Designing a nanobody against a bacterial DNA polymerase beta domain protein

The target is a bacterial DNA polymerase beta domain protein region: MSVETRRLIAAITPILQRNRVVSAALFGSVARGEARPDSDLDLLVEFAPDVDLLDAAGLKLELEERLGRPVDLVSRRSLKPRLAPNILADCVPIL

The starting nanobody, numbered sequentially like the target, is: QVQLQESGGGLVQAGGSLRLSCTASGRTFSIAIMGWFRQAPGKEREFVATVLVSDGRTDYADSVKGRFTISRDNAKNTVYLQMNSLKPEDTAVYYCAAFVSGEKGYTLFNVYWGQGTQVTVSS

The predicted pose of the binder on its target:
């Protein structure tokens, strides 16, 4: 895992925790080590049960402000079985 | 698939008020959140306010709490930003945003942006 990815994980972990994320992983090009610094950050997340869409939008906005790059959130609960293998194969755990 | 049109910007003296509006068109049934963002010259775009379409809950940036109020017309897919007690640091282009859920792909939201409306607050 690259120094840039370790620094990225360290920066976002407290943000995830403050926003009631119970588990998280990087996936996609950043997780594969194929991303440029401005590539979208893909996160697979599981929220606490009381988190709603406004809370999730707030997390997206806070992460984007901190990182200066787009962040795509994918809900673990909403991930369909046929899509899961490709996403899960890439995952780098954060929480 | 969603288009946003802002209006209501302009020049105002410090301490004054403006009301912005933003109307969504297109596939509006999937809009989950509408909101306002702003960008001052040389700075990154920053969050101002959001409203959840389903129940009207709101969130605000600390810098505008107590001065700005976001609201939505339930019938018209229109969101408003009432801006009171304006300060020179509120000068920016204000962008409307729509967070659309349930679209293709894996993400919780796709975000659509308006073209922006200039707000200038003179001292």

Every structure and every verdict on binding here comes from prediction, not measurement.

What happens with L52Y+F109P? The binder's Leu52, in CDR2, rests on target Leu54, and its Phe109, in CDR3, covers target Leu53, Ala56 and Ala57. The design is far less likely to bind, by the model, so the starting sequence remains the parent, the design we build on. No reliable pose emerges. Proline removes an aromatic ring and constrains the backbone, while tyrosine may crowd Leu54, so either could be responsible.

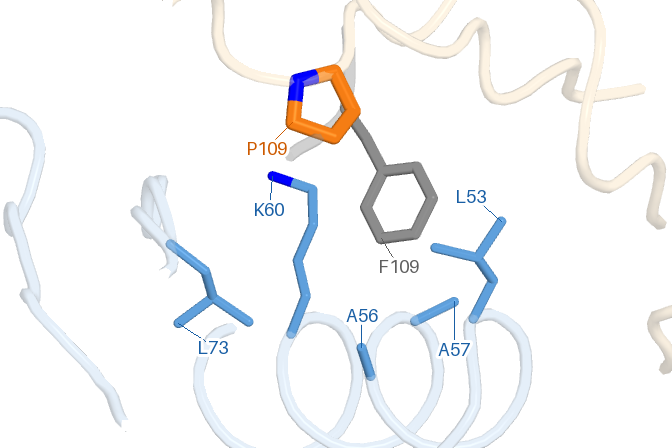
F109P, laid onto the parent's pose near target Leu53, Ala56 and Ala57, with the old side chain gray, the new one orange and target residues blue. Here and below, any dashes link polar atoms that lie close in one sampled model; the description keeps to bonds found in a majority of the models.

How about K104S+T107H in CDR3, where Lys104 has no lasting contact and Thr107 lies against target Asp72? Predicted binding is about the same, and the parent stays. Ser104 finds no steady partner, and His107 still meets Asp72, which suggests that this spot has room for a larger polar side chain.

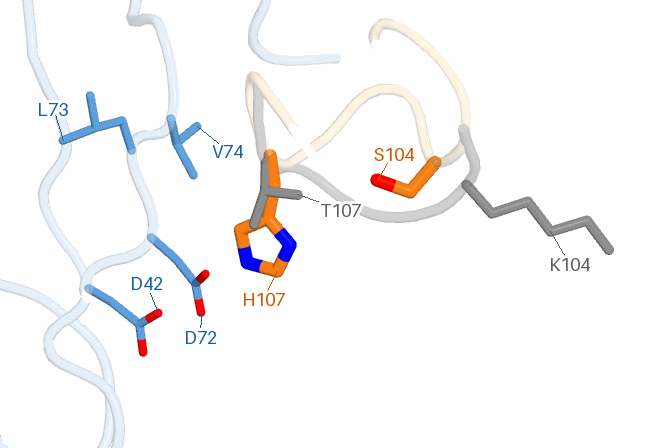
K104S+T107H, with target Asp72, Leu73 and Val74.

Can aliphatic side chains stand in for two CDR3 rings, as in F99V+Y106L? Phe99 contacts target Ala57 and Leu61, and Tyr106 contacts target Val74, Leu83 and Ile87. This is a much poorer predicted binder, and it is dropped. Its placement is uncertain, but the smaller side chains, though hydrophobic, may fail to reach one or both patches.

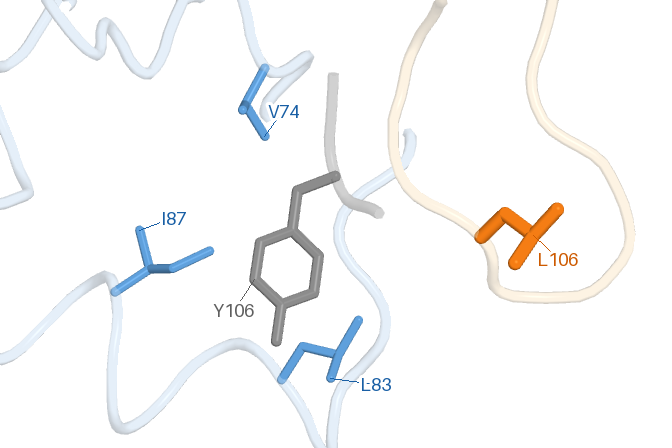
Y106L, overlaid on the parent's pose beside target Val74, Leu83 and Ile87.

What would you expect of E103Y+T107D? In CDR3, Glu103 has no regular partner, while Thr107 touches target Asp72. The model rates binding as far less likely, and the parent is kept. There is no dependable structure to inspect. An aspartate beside Asp72 would bring like charges together, a plausible cause, although the new tyrosine cannot be cleared.

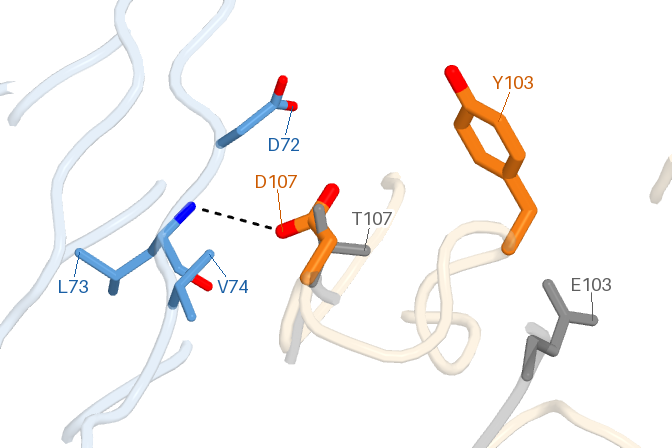
E103Y+T107D, with target Asp72, Leu73 and Val74.

And L52H+Y106F? It puts a polar ring where the binder's Leu52 meets target Leu54, and takes the hydroxyl from its Tyr106, next to target Val74, Leu83 and Ile87. The result is a far poorer predicted binder, also discarded. The model cannot settle on a pose. Histidine may suit a leucine neighbor badly, or the hydroxyl may matter more than its size suggests.

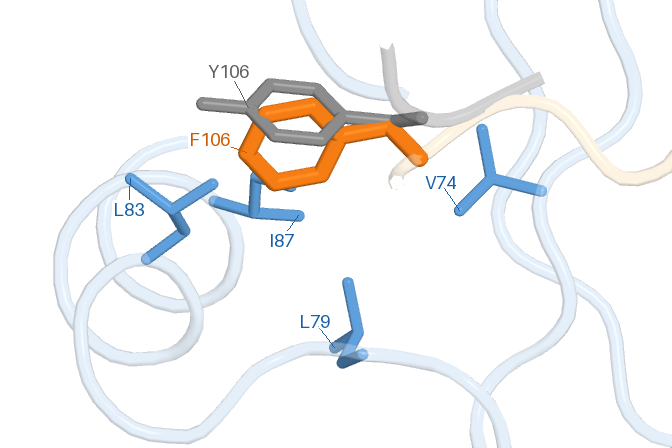
Y106F among target Val74, Leu79, Leu83 and Ile87.

Suppose we try A32T+L52K, where Ala32 in CDR1 only grazes target Leu53 and the binder's Leu52 sits on target Leu54: which way does it go? By the model, this design is less likely to bind, and it is set aside. Its contacts cannot be trusted, but a charge against Leu54 would be costly to bury. Three replacements of Leu52 have now lost ground, though each had a companion.

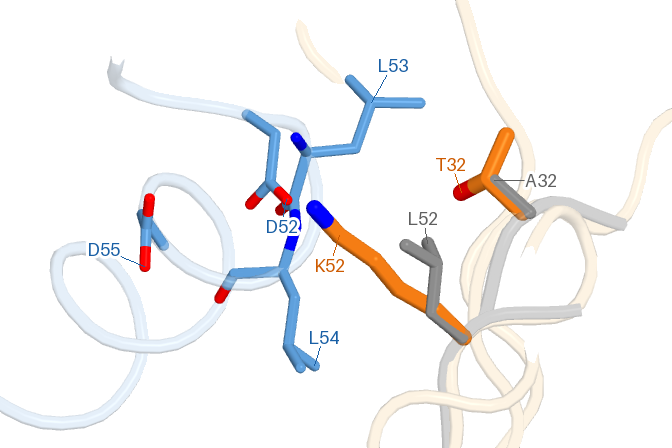
A32T+L52K, placed on the parent's pose near target Asp52, Leu53, Leu54 and Asp55.

What if two CDR3 rings stay aromatic but become more polar, through F99Y+F109H? Phe99 lies on target Ala57 and Leu61, and Phe109 on target Leu53, Ala56 and Ala57. Predicted binding falls sharply, leaving the parent in place. No convincing complex forms in the model. These helical side chains offer no hydrogen bonds, so a hydroxyl or ring nitrogen would probably give up water for little return.

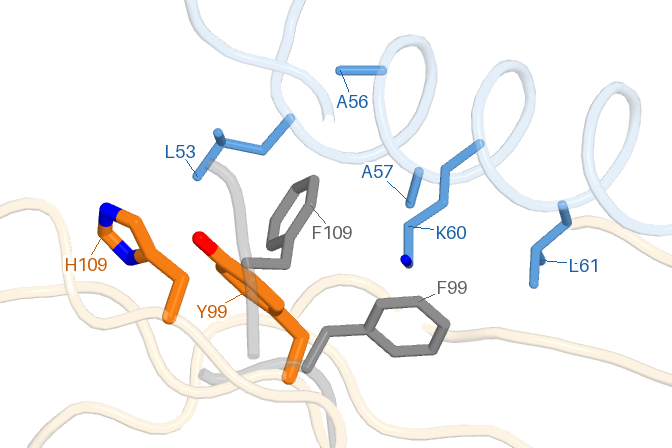
F99Y+F109H, superimposed on the parent's pose by target Leu53, Ala56, Ala57 and Leu61.

Does it matter where CDR3 carries its tyrosine? Y106I+L108Y takes it away from target Val74, Leu83 and Ile87 and puts it in place of Leu108, which touches target Leu73 and Ser75 and shares a backbone hydrogen bond with Leu73. The design is a poorer predicted binder and is not kept. With the pose unresolved, we can only infer that isoleucine covers less surface, or that the bulkier Tyr108 disturbs the backbone pairing.

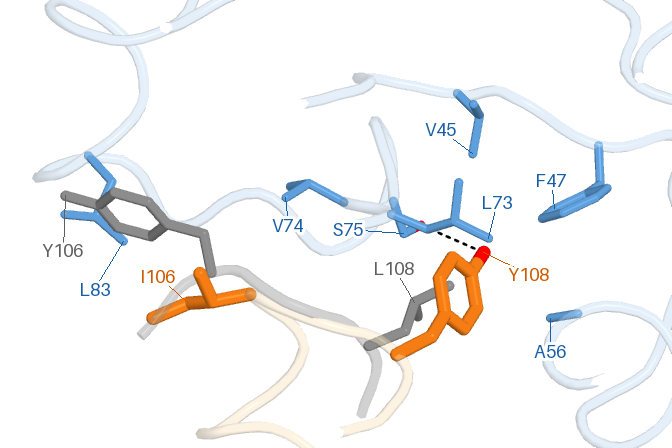
Y106I+L108Y, with target Leu73, Val74, Ser75 and Leu83.

What do two added rings do, in A32Y+S101F? The binder's Ala32 just brushes target Leu53, and Ser101 in CDR3 makes no consistent contact. Binding becomes far less likely in the model, so the parent stands. The nanobody has no well-defined position, and the old contacts do not explain the loss. One ring, or the two together, might distort the loops.

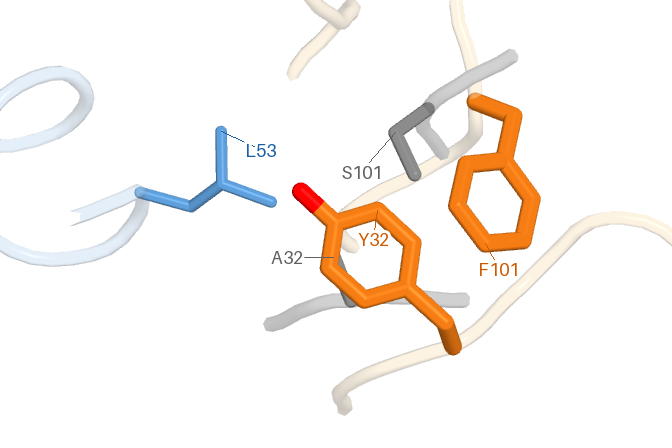
A32Y+S101F, with target Leu53.

How does the pairing S101F+T107D fare, given that the binder's Ser101 has no steady partner and its Thr107 leans on target Asp72? It gives a poorer predicted binder, and we keep the parent. Again the pose is doubtful. Repulsion from Asp72 and excess bulk at position 101 are both candidates, since each replacement has now appeared in two losing designs, but never alone.

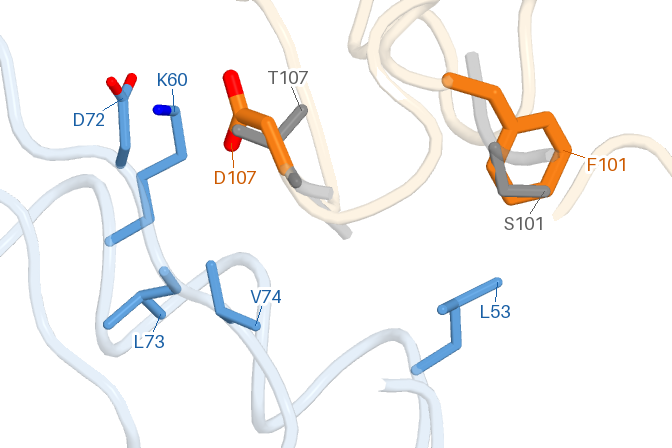
S101F+T107D, with target Leu53, Lys60 and Asp72.

What follows from A32L+D55S? The binder's Ala32 scarcely reaches target Leu53, and its own Asp55, in CDR2, has no lasting contact. This design is far more likely to bind, by the model, and becomes the parent. Leu32 now packs against Leu53, while Ser55 remains unengaged. The added hydrophobic contact is a likely reason, but removing a negative charge from a loop that faces acidic target residues could also help.

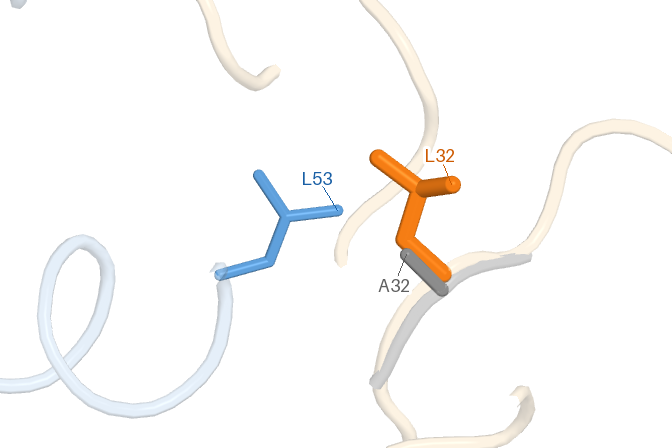
A32L beside target Leu53.

Where does T50S+R57E take us? In CDR2, Thr50 lightly touches target Leu54, and Arg57 lies on that leucine while forming salt bridges with target Asp52 and Asp55. It yields a much poorer predicted binder, and neither replacement is retained. No pose is credible. Glutamate would turn attraction to the aspartates into repulsion, the likeliest explanation, though losing the threonine's methyl group may contribute.

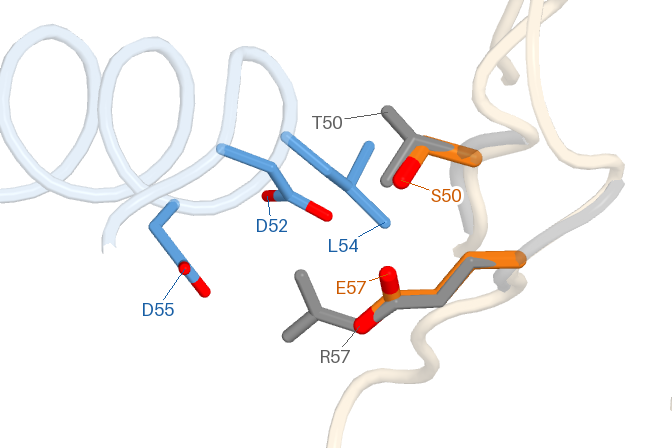
T50S+R57E, laid over the parent's pose near target Asp52, Leu54 and Asp55.

What about two asparagines in CDR3, S101N+G105N? Ser101 holds no regular contact, and Gly105 only skims target Ser78 and Lys80. The model finds this design more likely to bind, and it takes over as parent. Neither asparagine touches the target steadily, so the contacts do not explain the gain. An effect on loop shape is possible.

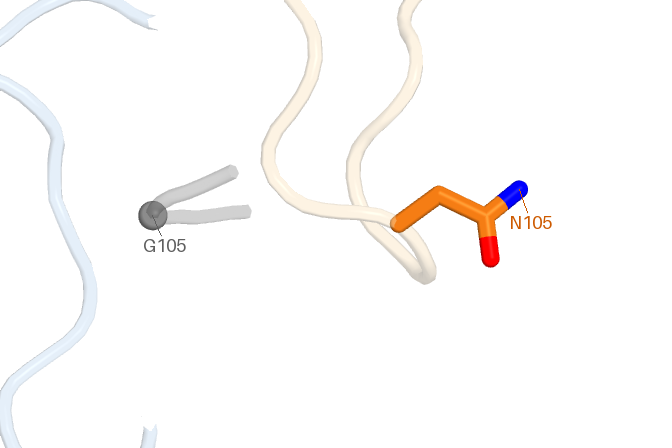
G105N, with the old binder laid onto the new pose and no target residue close enough to draw.

How would you call L32Y+T107S? The binder's Leu32 rests on target Leu53, and its Thr107 now makes only glancing contact with target Asp72, Leu73 and Val74. The design is about as likely to bind as the parent, by the model, and is not adopted. Tyr32 keeps the Leu53 contact, and Ser107 forms a hydrogen bond with Asp72. So a new hydrogen bond need not bring a net gain. Tyrosine also appears to fit here, which shifts suspicion for the earlier A32Y+S101F loss toward Phe101 or the combination.

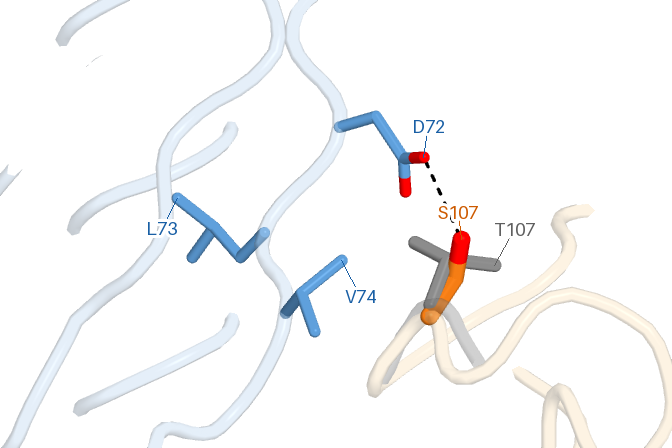
T107S next to target Asp72, Leu73 and Val74.

What comes of shifting bulk from CDR1 to CDR2 with I33V+T50L? In the parent, Ile33 presses on target Leu54, which Thr50 hardly reaches. We get a better predicted binder, and both replacements are carried forward. Leu50 now sits against Leu54, Val33 only brushes target Leu53, Leu54 and Ala57, and the binder's Leu52 gains a contact with target Leu53. The smaller valine may make room for leucine to cover this hydrophobic patch, but their contributions cannot be separated.

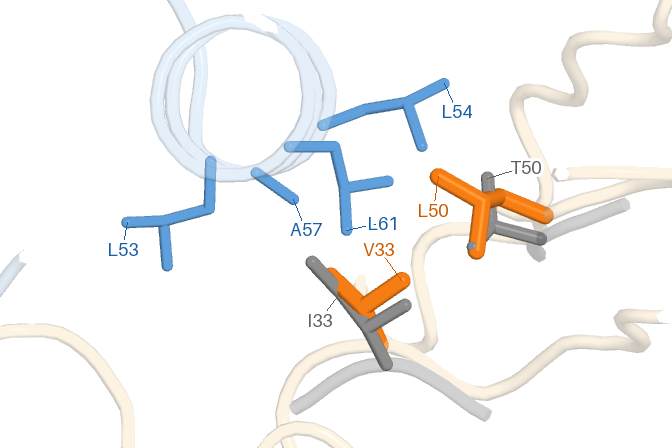
I33V+T50L, with target Leu53, Leu54, Ala57 and Leu61.

How does this parent respond to F99V+N105M? In CDR3, Phe99 still covers target Ala57 and Leu61, and Asn105 has no stable partner. The design is far less likely to bind, by the model, and is rejected. Its placement is unreliable. Both designs containing F99V have fared very badly, suggesting that valine is too short for this patch, although each carried a second replacement.

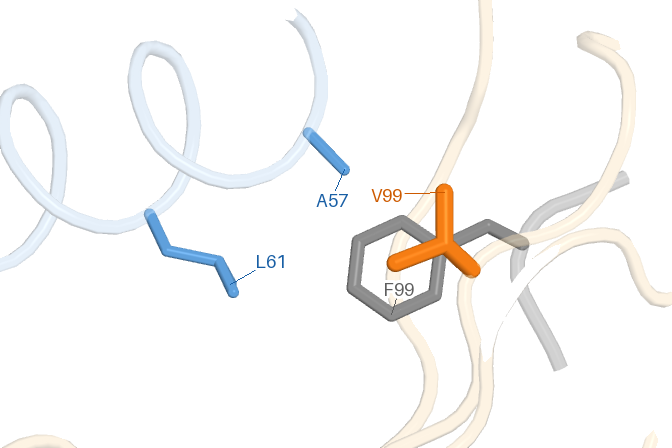
F99V opposite target Ala57 and Leu61.

The best design overall carries A32L+I33V+T50L+D55S+S101N+G105N. It is a far better predicted binder than the start, with a confidently modelled interface, and its sequence is: QVQLQESGGGLVQAGGSLRLSCTASGRTFSILVMGWFRQAPGKEREFVALVLVSSGRTDYADSVKGRFTISRDNAKNTVYLQMNSLKPEDTAVYYCAAFVNGEKNYTLFNVYWGQGTQVTVSS

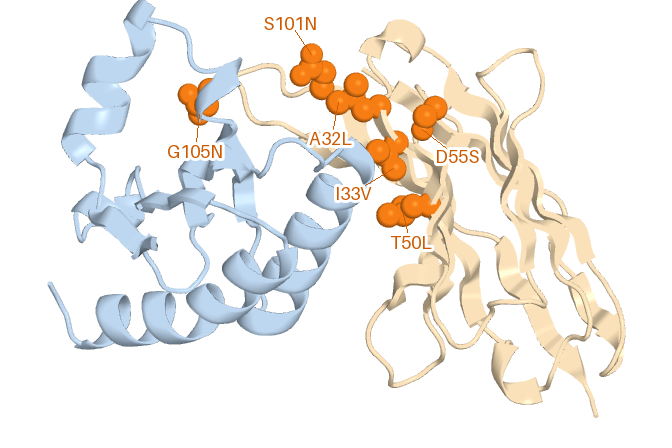
The whole final complex, with the target pale blue, the binder pale orange and the side chains that differ from the start as orange spheres.

So what does this target want from a binder? The predictions favor hydrophobic cover for its helical Leu53 and Leu54, supplied by leucines at binder positions 32, 50 and 52, with tyrosine apparently tolerated at 32. Beside them they favor the positive Arg57, paired with target Asp52 and Asp55. Further along, they favor nonpolar rings: framework Phe37 on target Leu61, Phe99 on target Ala57 and Leu61, and Phe109 on target Leu53, Ala56, Ala57 and Lys60.

In the rest of CDR3, the favored design keeps Leu108, with its backbone bonded to the target strand at Leu73, and Tyr106, which ends up against target Lys80 and Leu83. Binder position 107 accepts threonine, serine or histidine, and asparagines suit 101 and 105 for reasons the contacts do not reveal.

The predictions disfavor designs that put an acid at binder position 57 or 107, shrink the rings at 99 and 109 or make them polar, replace Leu52, Tyr106 or Leu108, or put phenylalanine at 101. Because the replacements came in pairs, each warning is an inference. The pattern the model favors is to preserve the rings, the salt bridges and the backbone pairing while filling in the loose packing around target Leu53 and Leu54.